User: The target is nuclear transport factor 2.

Target sequence: MGDKPIWEQIGSSFIQHYYQLFDNDRTQLGAIYIDASCLTWEGQQFQGKAAIVEKLSSLPFQKIQHSITAQDHQPTPDSCIISMVADEDPIMGFHQMFLLKNINDAWVCTNDMFRLALHNFG

Starting nanobody, numbered sequentially along the chain: QVQLQESGGGLVQPGGSLRLSCAASGTTYNLGYMGWYRQAPGKERELVASILNSDSTNYAESVEGRFTISRDNVKNTLYLQMNSLKPEDTAMYYCRDLFRGSWGQGTQVTVSS

This is the structural model for those sequences.
């Protein structure tokens, strides 16, 4: 029985699913995007399922297992879900934001933005 | 590529039980959000039950208390236990991956005296 709002339940389940695929078999990620999806990776834009999967599959770094330290989820006025993820590892941290849209009763990722978290001394 | 194959359908008398299975292949990882749908002749497909990878479940009002969705993460298999079956439950039953939108091929359930 979930006491959390449904958008939080769906968002957190998506995050768990996404990083299992990302860490273990990035070729499976194409199915969670659609042709209208857009990825911005470190400031570069990739449009459409094919371009997004090609970019993610070509990434040279390896992370044995993502360690997500924080998540935030919001419903939007048009019934999408914003999910934001942080890995605050001081060496390999990152932030990532997903927009999930319900299309034909399935929750697909239409927008995805990723940034490495840089550690600075002020 | 994840592929979904249903089984377990058949002919059963009213009040009987069936257990449907949906085998997922093409991945060794847990599926994130899964559902069972059904389509009766002349009707649109409707969601019957769904389950998140947290095991939180949701049911259509017409089947609540009679049907139970579950999954076995070791076997990558989704189940639908259907009890107290009624003629109105006669339909083609499909499993669906709700994060990918992909469908299985369907298994027929017929409830008749």
């Amino acid at each position: 029985m979930g006491d959390k709002p449904i958008w939080e339940q769906i968002g957190s389940s998506f995050i768990q699913h996404y990083y299992q695929l990302f860490d273990n078999d990035r070729t499976q990620l194409g199915a969670i995007y659609i042709d209208a999806s857009c990825l911005t990776w470190e400031g570069q834009q990739f449009q459409g399922k094919a371009a997004i999967v090609e970019k993610l599959s070509s990434l040279p770094f390896q992370k044995i297992q993502h360690s997500i330290t924080a998540q935030d989820h919001q419903p939007t006025p048009d019934s999408c879900i914003i999910s934001m993820v942080a890995d605050e590892d001081p060496i390999m941290g990152f932030h990532q934001m997903f927009l999930l849209k319900n299309i034909n009763d399935a929750w697909v990722c239409t927008n995805d933005m990723f940034r490495l978290a840089l550690h600075n001394f002020g | 590529q994840v592929q979904l194959q249903e089984s377990g359908g058949g002919l059963v008398q009213p009040g009987g039980s069936l257990r449907l299975s949906c085998a997922a292949s093409g991945t060794t990882y847990n599926l994130g959000y899964m559902g069972w749908y059904r389509q009766a002749p002349g009707k649109e497909r409707e969601l019957v039950a769904s389950i998140l990878n947290s095991d939180s479940t949701n049911y259509a009002e017409s089947v609540e208390g009679r049907f139970t969705i579950s999954r076995d993460n070791v076997k990558n298999t989704l189940y639908l236990q259907m009890n107290s079956l009624k003629p109105e439950d006669t339909a083609m039953y499909y499993c669906r991956d709700l994060f990918r939108g992909s469908w299985g091929q369907g298994t027929q359930v017929t409830v008749s005296s």

Model: All structures here, and every verdict on a change's effect on binding, are computed rather than measured.

User: What does G32L+Y33L in the binder's CDR1 do?

Model: It brings a large predicted loss. Originally, G32's backbone hydrogen-bonds to target H17, and Y33 rests against target I10 and W107. The variant cannot be placed reliably, so crowding at 32 and losing the ring at 33 are only possible causes.

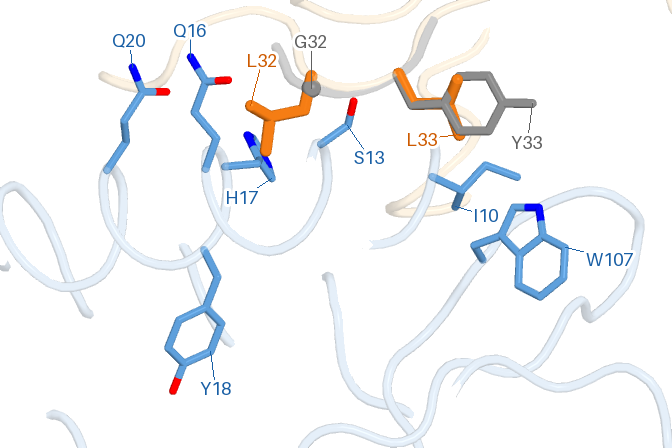
G32L+Y33L overlaid on the earlier pose near target I10, H17 and W107, with old side chains gray, new ones orange and target residues blue. Only one of the repeated predictions is pictured each time, with dashes for its possible hydrogen bonds; only those that persist from model to model count as bonds in the text.

User: What about D55G+R100E?

Model: Computed binding stays about level, and the start remains the running best. Binder position 55 has no lasting contact either way. In CDR3, E100 retains R100's packing against target A31 but not its hydrogen bond to target H17. Binder Y29 gains contact with target Q28, perhaps offsetting hydrogen bonds lost from binder N30 and Y37.

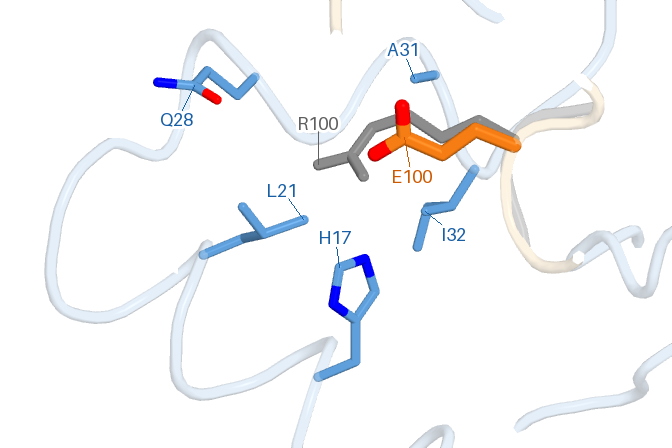
R100E beside target H17 and A31.

User: And S56G+F99L?

Model: Computed binding falls sharply, with no dependable pose. S56 had hydrogen-bonded to target Q9, while F99 nestled among target I10, S13, F14, H17 and W107. Leucine may fill that aromatic-rich pocket poorly, though the missing serine hydroxyl could also matter.

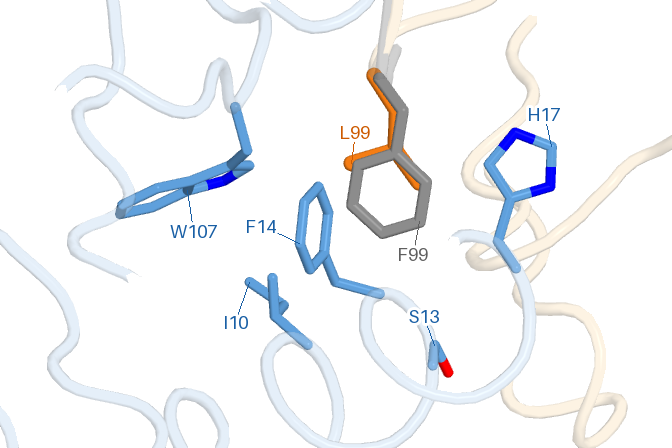
F99L overlaid on the earlier pose among target F14, H17 and W107.

User: How does Y29L+R100L fare?

Model: It is computed to be unfavorable. Y29 packed against target N24 and hydrogen-bonded to its backbone, whereas L29 only grazes target H17, Q20 and L21. L100 still meets target A31, but its nonpolar side chain cannot hydrogen-bond to target H17.

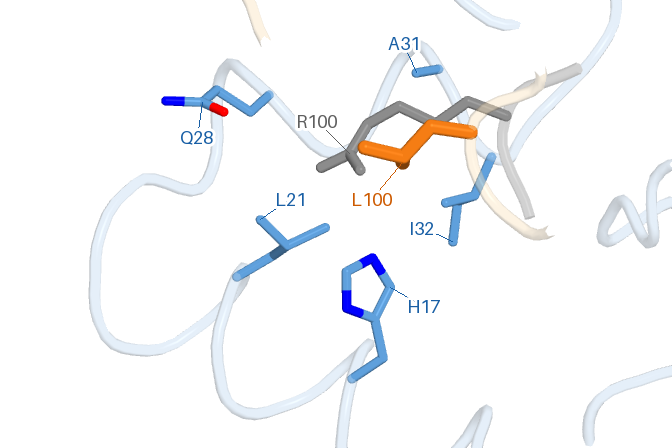
R100L near target H17, L21 and A31.

User: What happens with L98F+F99P?

Model: The pair is predicted to destabilize the complex greatly, leaving its geometry uncertain. L98 had a backbone-to-backbone hydrogen bond with target W107. Proline next door removes the F99 ring and may distort that backbone pairing.

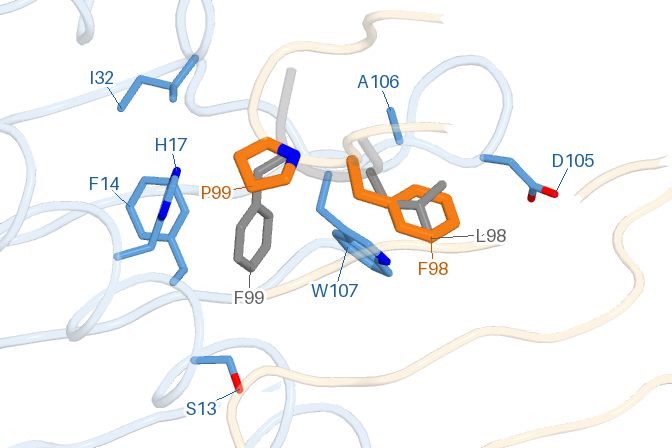
L98F+F99P overlaid on the earlier pose near target F14, H17 and W107.

User: And L98I+F99P+G101R?

Model: This is a large predicted loss, again without a reliable placement. G101 only brushed target A106, while L98 and F99 both engaged target W107. Proline is the shared suspect, but neither round isolates it.

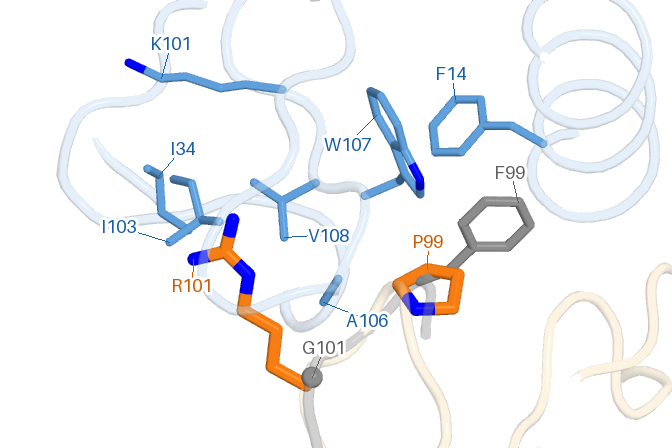
F99P+G101R overlaid on the earlier pose near target I103, A106 and W107.

User: What does Y29F+S54L do?

Model: The variant is expected to be a much weaker binder and has no trustworthy pose. Phenylalanine lacks the hydroxyl Y29 can offer to target N24's backbone, and leucine adds bulk where S54 skimmed target S13. These modest contacts do not explain so large a drop.

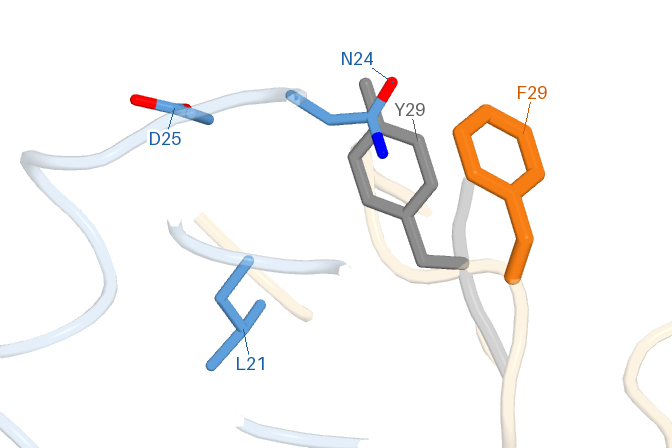
Y29F beside target L21, N24 and D25.

User: How about Y29S+F99L?

Model: Computed binding goes down steeply, and the new contacts cannot be read. The binder gives up aromatic rings both against target N24 and beside target F14 and W107, so lost packing at either site may contribute.

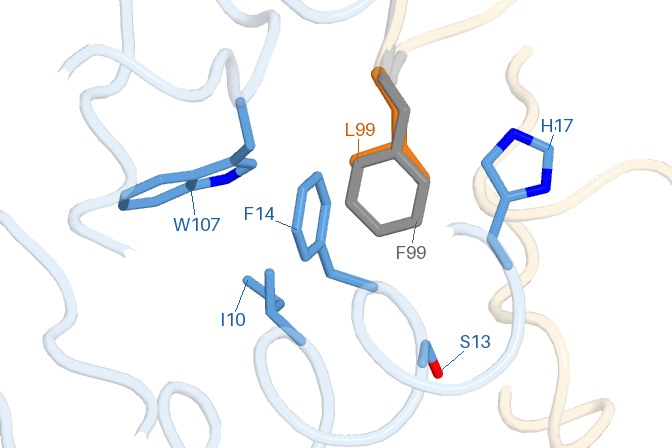
F99L overlaid on the earlier pose near target I10, F14 and W107.

User: What comes of T28I+L98R?

Model: It gives a predicted gain and becomes the running best. R98 preserves the backbone bond to target W107, adding a salt bridge to target D105 and a hydrogen bond to its backbone. I28 just grazes target Q28, where T28 had no stable contact. Charge pairing is the likelier cause, although binder N30 also gains packing against target H17 and Q20.

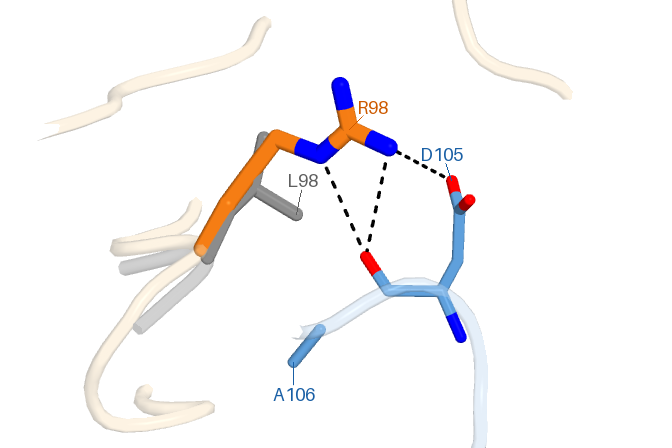
L98R beside target D105 and A106.

User: From there, what does L52G+R98L do?

Model: It is computed to be highly unfavorable, with no clear pose. Glycine removes the CDR2 side chain lying against target Q9, I10 and S13, and leucine cannot form the salt bridge to target D105. Since the start held a pose with L98, lost packing at 52 probably contributes.

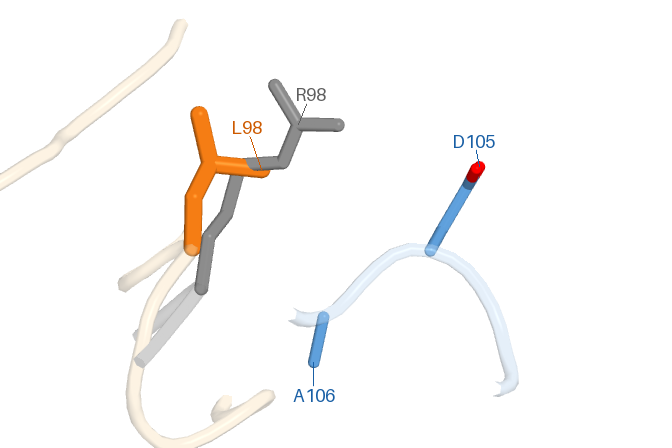
R98L beside target D105 and A106.

User: And Y33A+R98Y?

Model: A large predicted loss follows, and the placement is unresolved. Alanine strips away the ring that met target I10 and W107, while tyrosine lacks the positive charge that complemented target D105. Either could matter.

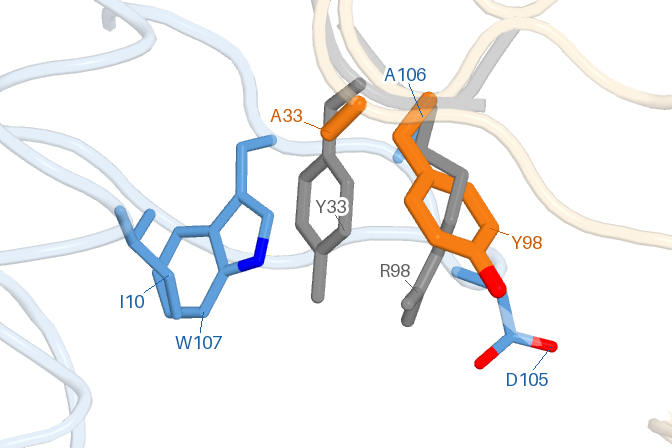
Y33A+R98Y near target I10, D105 and W107.

User: What about I28T+N53G+G101L?

Model: Computed binding goes up, making this the running best. Where G101 brushed target A106, L101 packs against target I103 and V108, hydrophobic strand residues well suited to leucine. G53 gives up N53's packing against target S13 and Q16 but hydrogen-bonds to S13 through its own backbone. The restored T28 has no lasting contact. The new hydrophobic packing plausibly helps, though it is not tested alone.

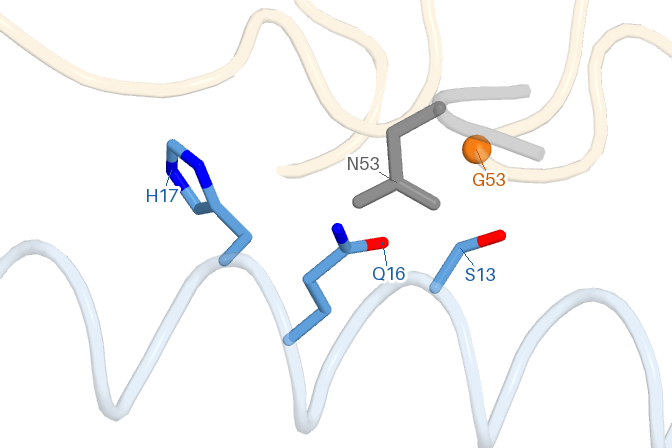
N53G beside target S13, Q16 and H17.

User: How does Y33W+L52F+L101D turn out?

Model: It is predicted to destabilize the complex severely, with no credible pose. Y33 and L52 both met target I10, where larger rings may not fit. Aspartate would also put a charge against target I103 and V108.

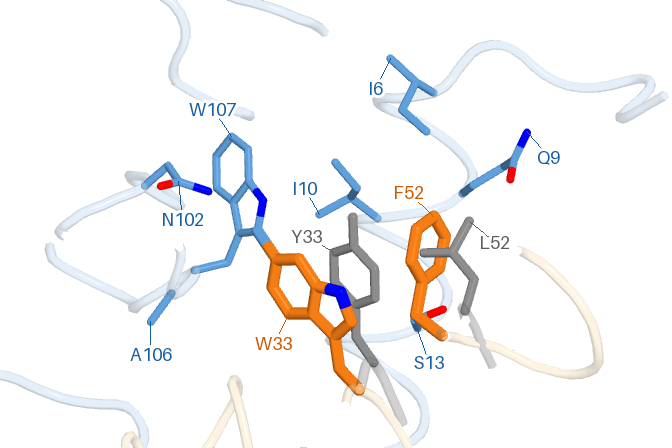
Y33W+L52F near target Q9, I10 and W107.

User: And Y29F+R98H?

Model: Computed binding drops a long way. Y29 packed against target H17 and L21, but F29 only skims target Q20 and Q28. H98, probably mostly uncharged, keeps the backbone bond to target W107 but loses the salt bridge to target D105. Binder Y37 loses its hydrogen bonds to that aspartate too.

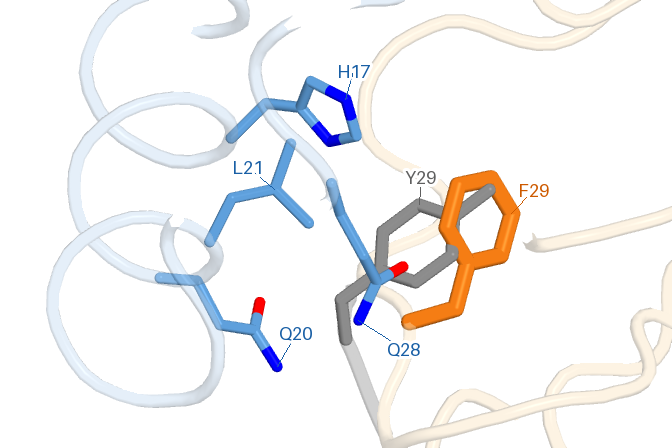
Y29F among target H17, Q20, L21 and Q28.

User: What does T28S+Y33R do?

Model: This is expected to be a far weaker binder, and its position is uncertain. T28 had no steady partner, so suspicion falls on replacing Y33's ring with a charged group beside hydrophobic target I10 and W107.

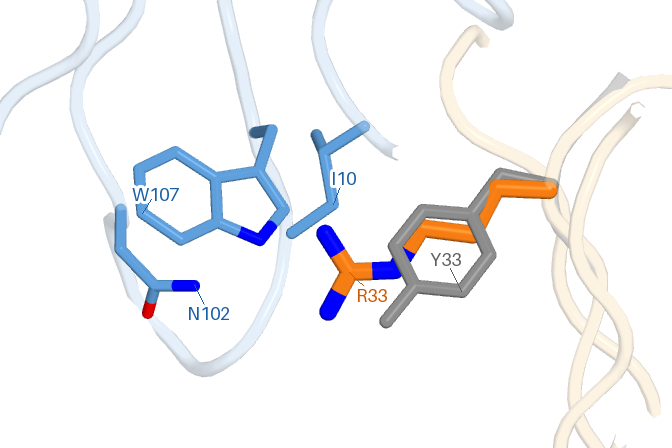
Y33R overlaid on the earlier pose near target I10 and W107.

User: What about N30R+G32V?

Model: The pair is computed to be favorable and becomes the running best. G32 hardly reached the target helix, whereas V32 packs against its S13, Q16 and H17. R30 keeps N30's packing against target Q20 but loses the backbone hydrogen bonds to target H17 and Q20. Valine may fill a small gap. The earlier leucine came with Y33L, so its loss does not establish a size limit.

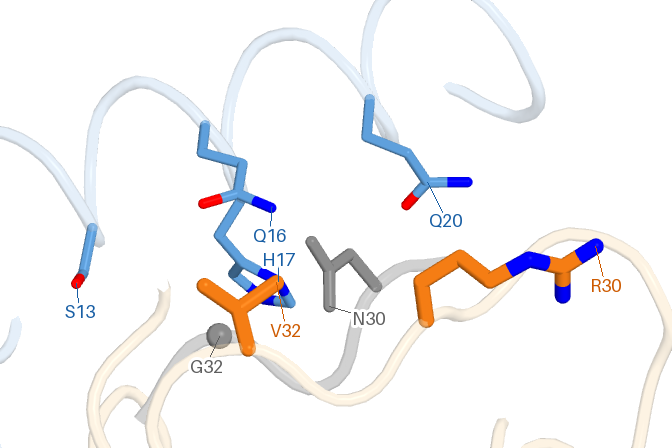
N30R+G32V beside target S13, Q16, H17 and Q20.

User: And R30N+R100E?

Model: That is a predicted loss, so the running best stands. N30 trades packing against target Q20 for a backbone hydrogen bond, and E100 meets target A31 as R100 did. Binder T28, Y29 and R98 lose interactions with target D25, H17 and the D105 backbone, respectively. R100E was earlier part of a neutral pair, which tentatively points to position 30.

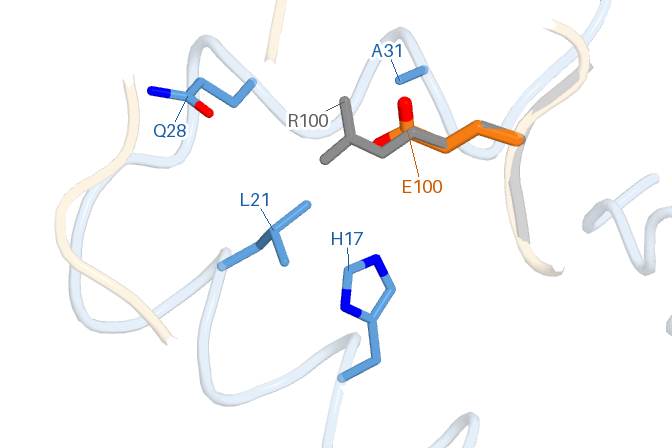
R100E near target H17, Q28 and A31.

User: Which design is best overall?

Model: The one carrying N30R+G32V+N53G+L98R+G101L, which is expected to be a much stronger binder than the start and has a confidently predicted interface.

Its sequence: QVQLQESGGGLVQPGGSLRLSCAASGTTYRLVYMGWYRQAPGKERELVASILGSDSTNYAESVEGRFTISRDNVKNTLYLQMNSLKPEDTAMYYCRDRFRLSWGQGTQVTVSS

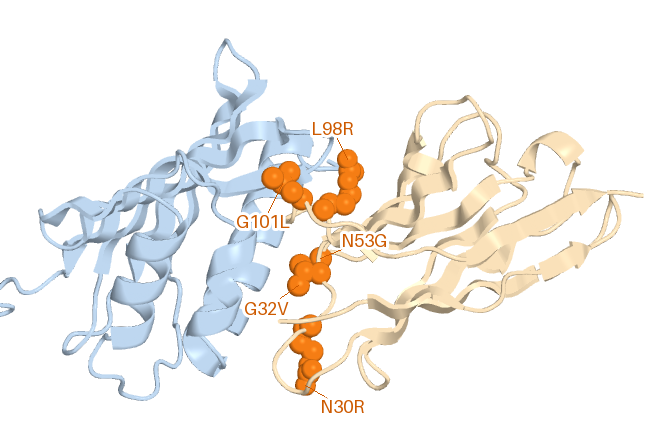
The final complex, with the target pale blue, the binder pale orange and side chains that differ from the start as orange spheres.

User: What does this target want from a binder?

Model: In the binder's CDR3, the predictions favor arginine at 98 to pair with target D105 while its backbone bonds to target W107, phenylalanine at 99 among target F14, H17 and W107, and a hydrophobic side chain such as leucine at 101 against target I103 and V108. Binder R96 and framework Y37 add hydrogen bonds to the target's N104 and D105 loop.

Along the target helix, they favor binder Y29 against H17, R30 against Q20, a compact V32 against S13, Q16 and H17, Y33 and L52 against I10, and G53's backbone bonded to S13.

They disfavor variants that replace binder Y29, Y33 or L52, put leucine or proline at 99, remove the positive charge at 98, or place a charge at 101. Because every round combines changes, each single-position preference remains an inference.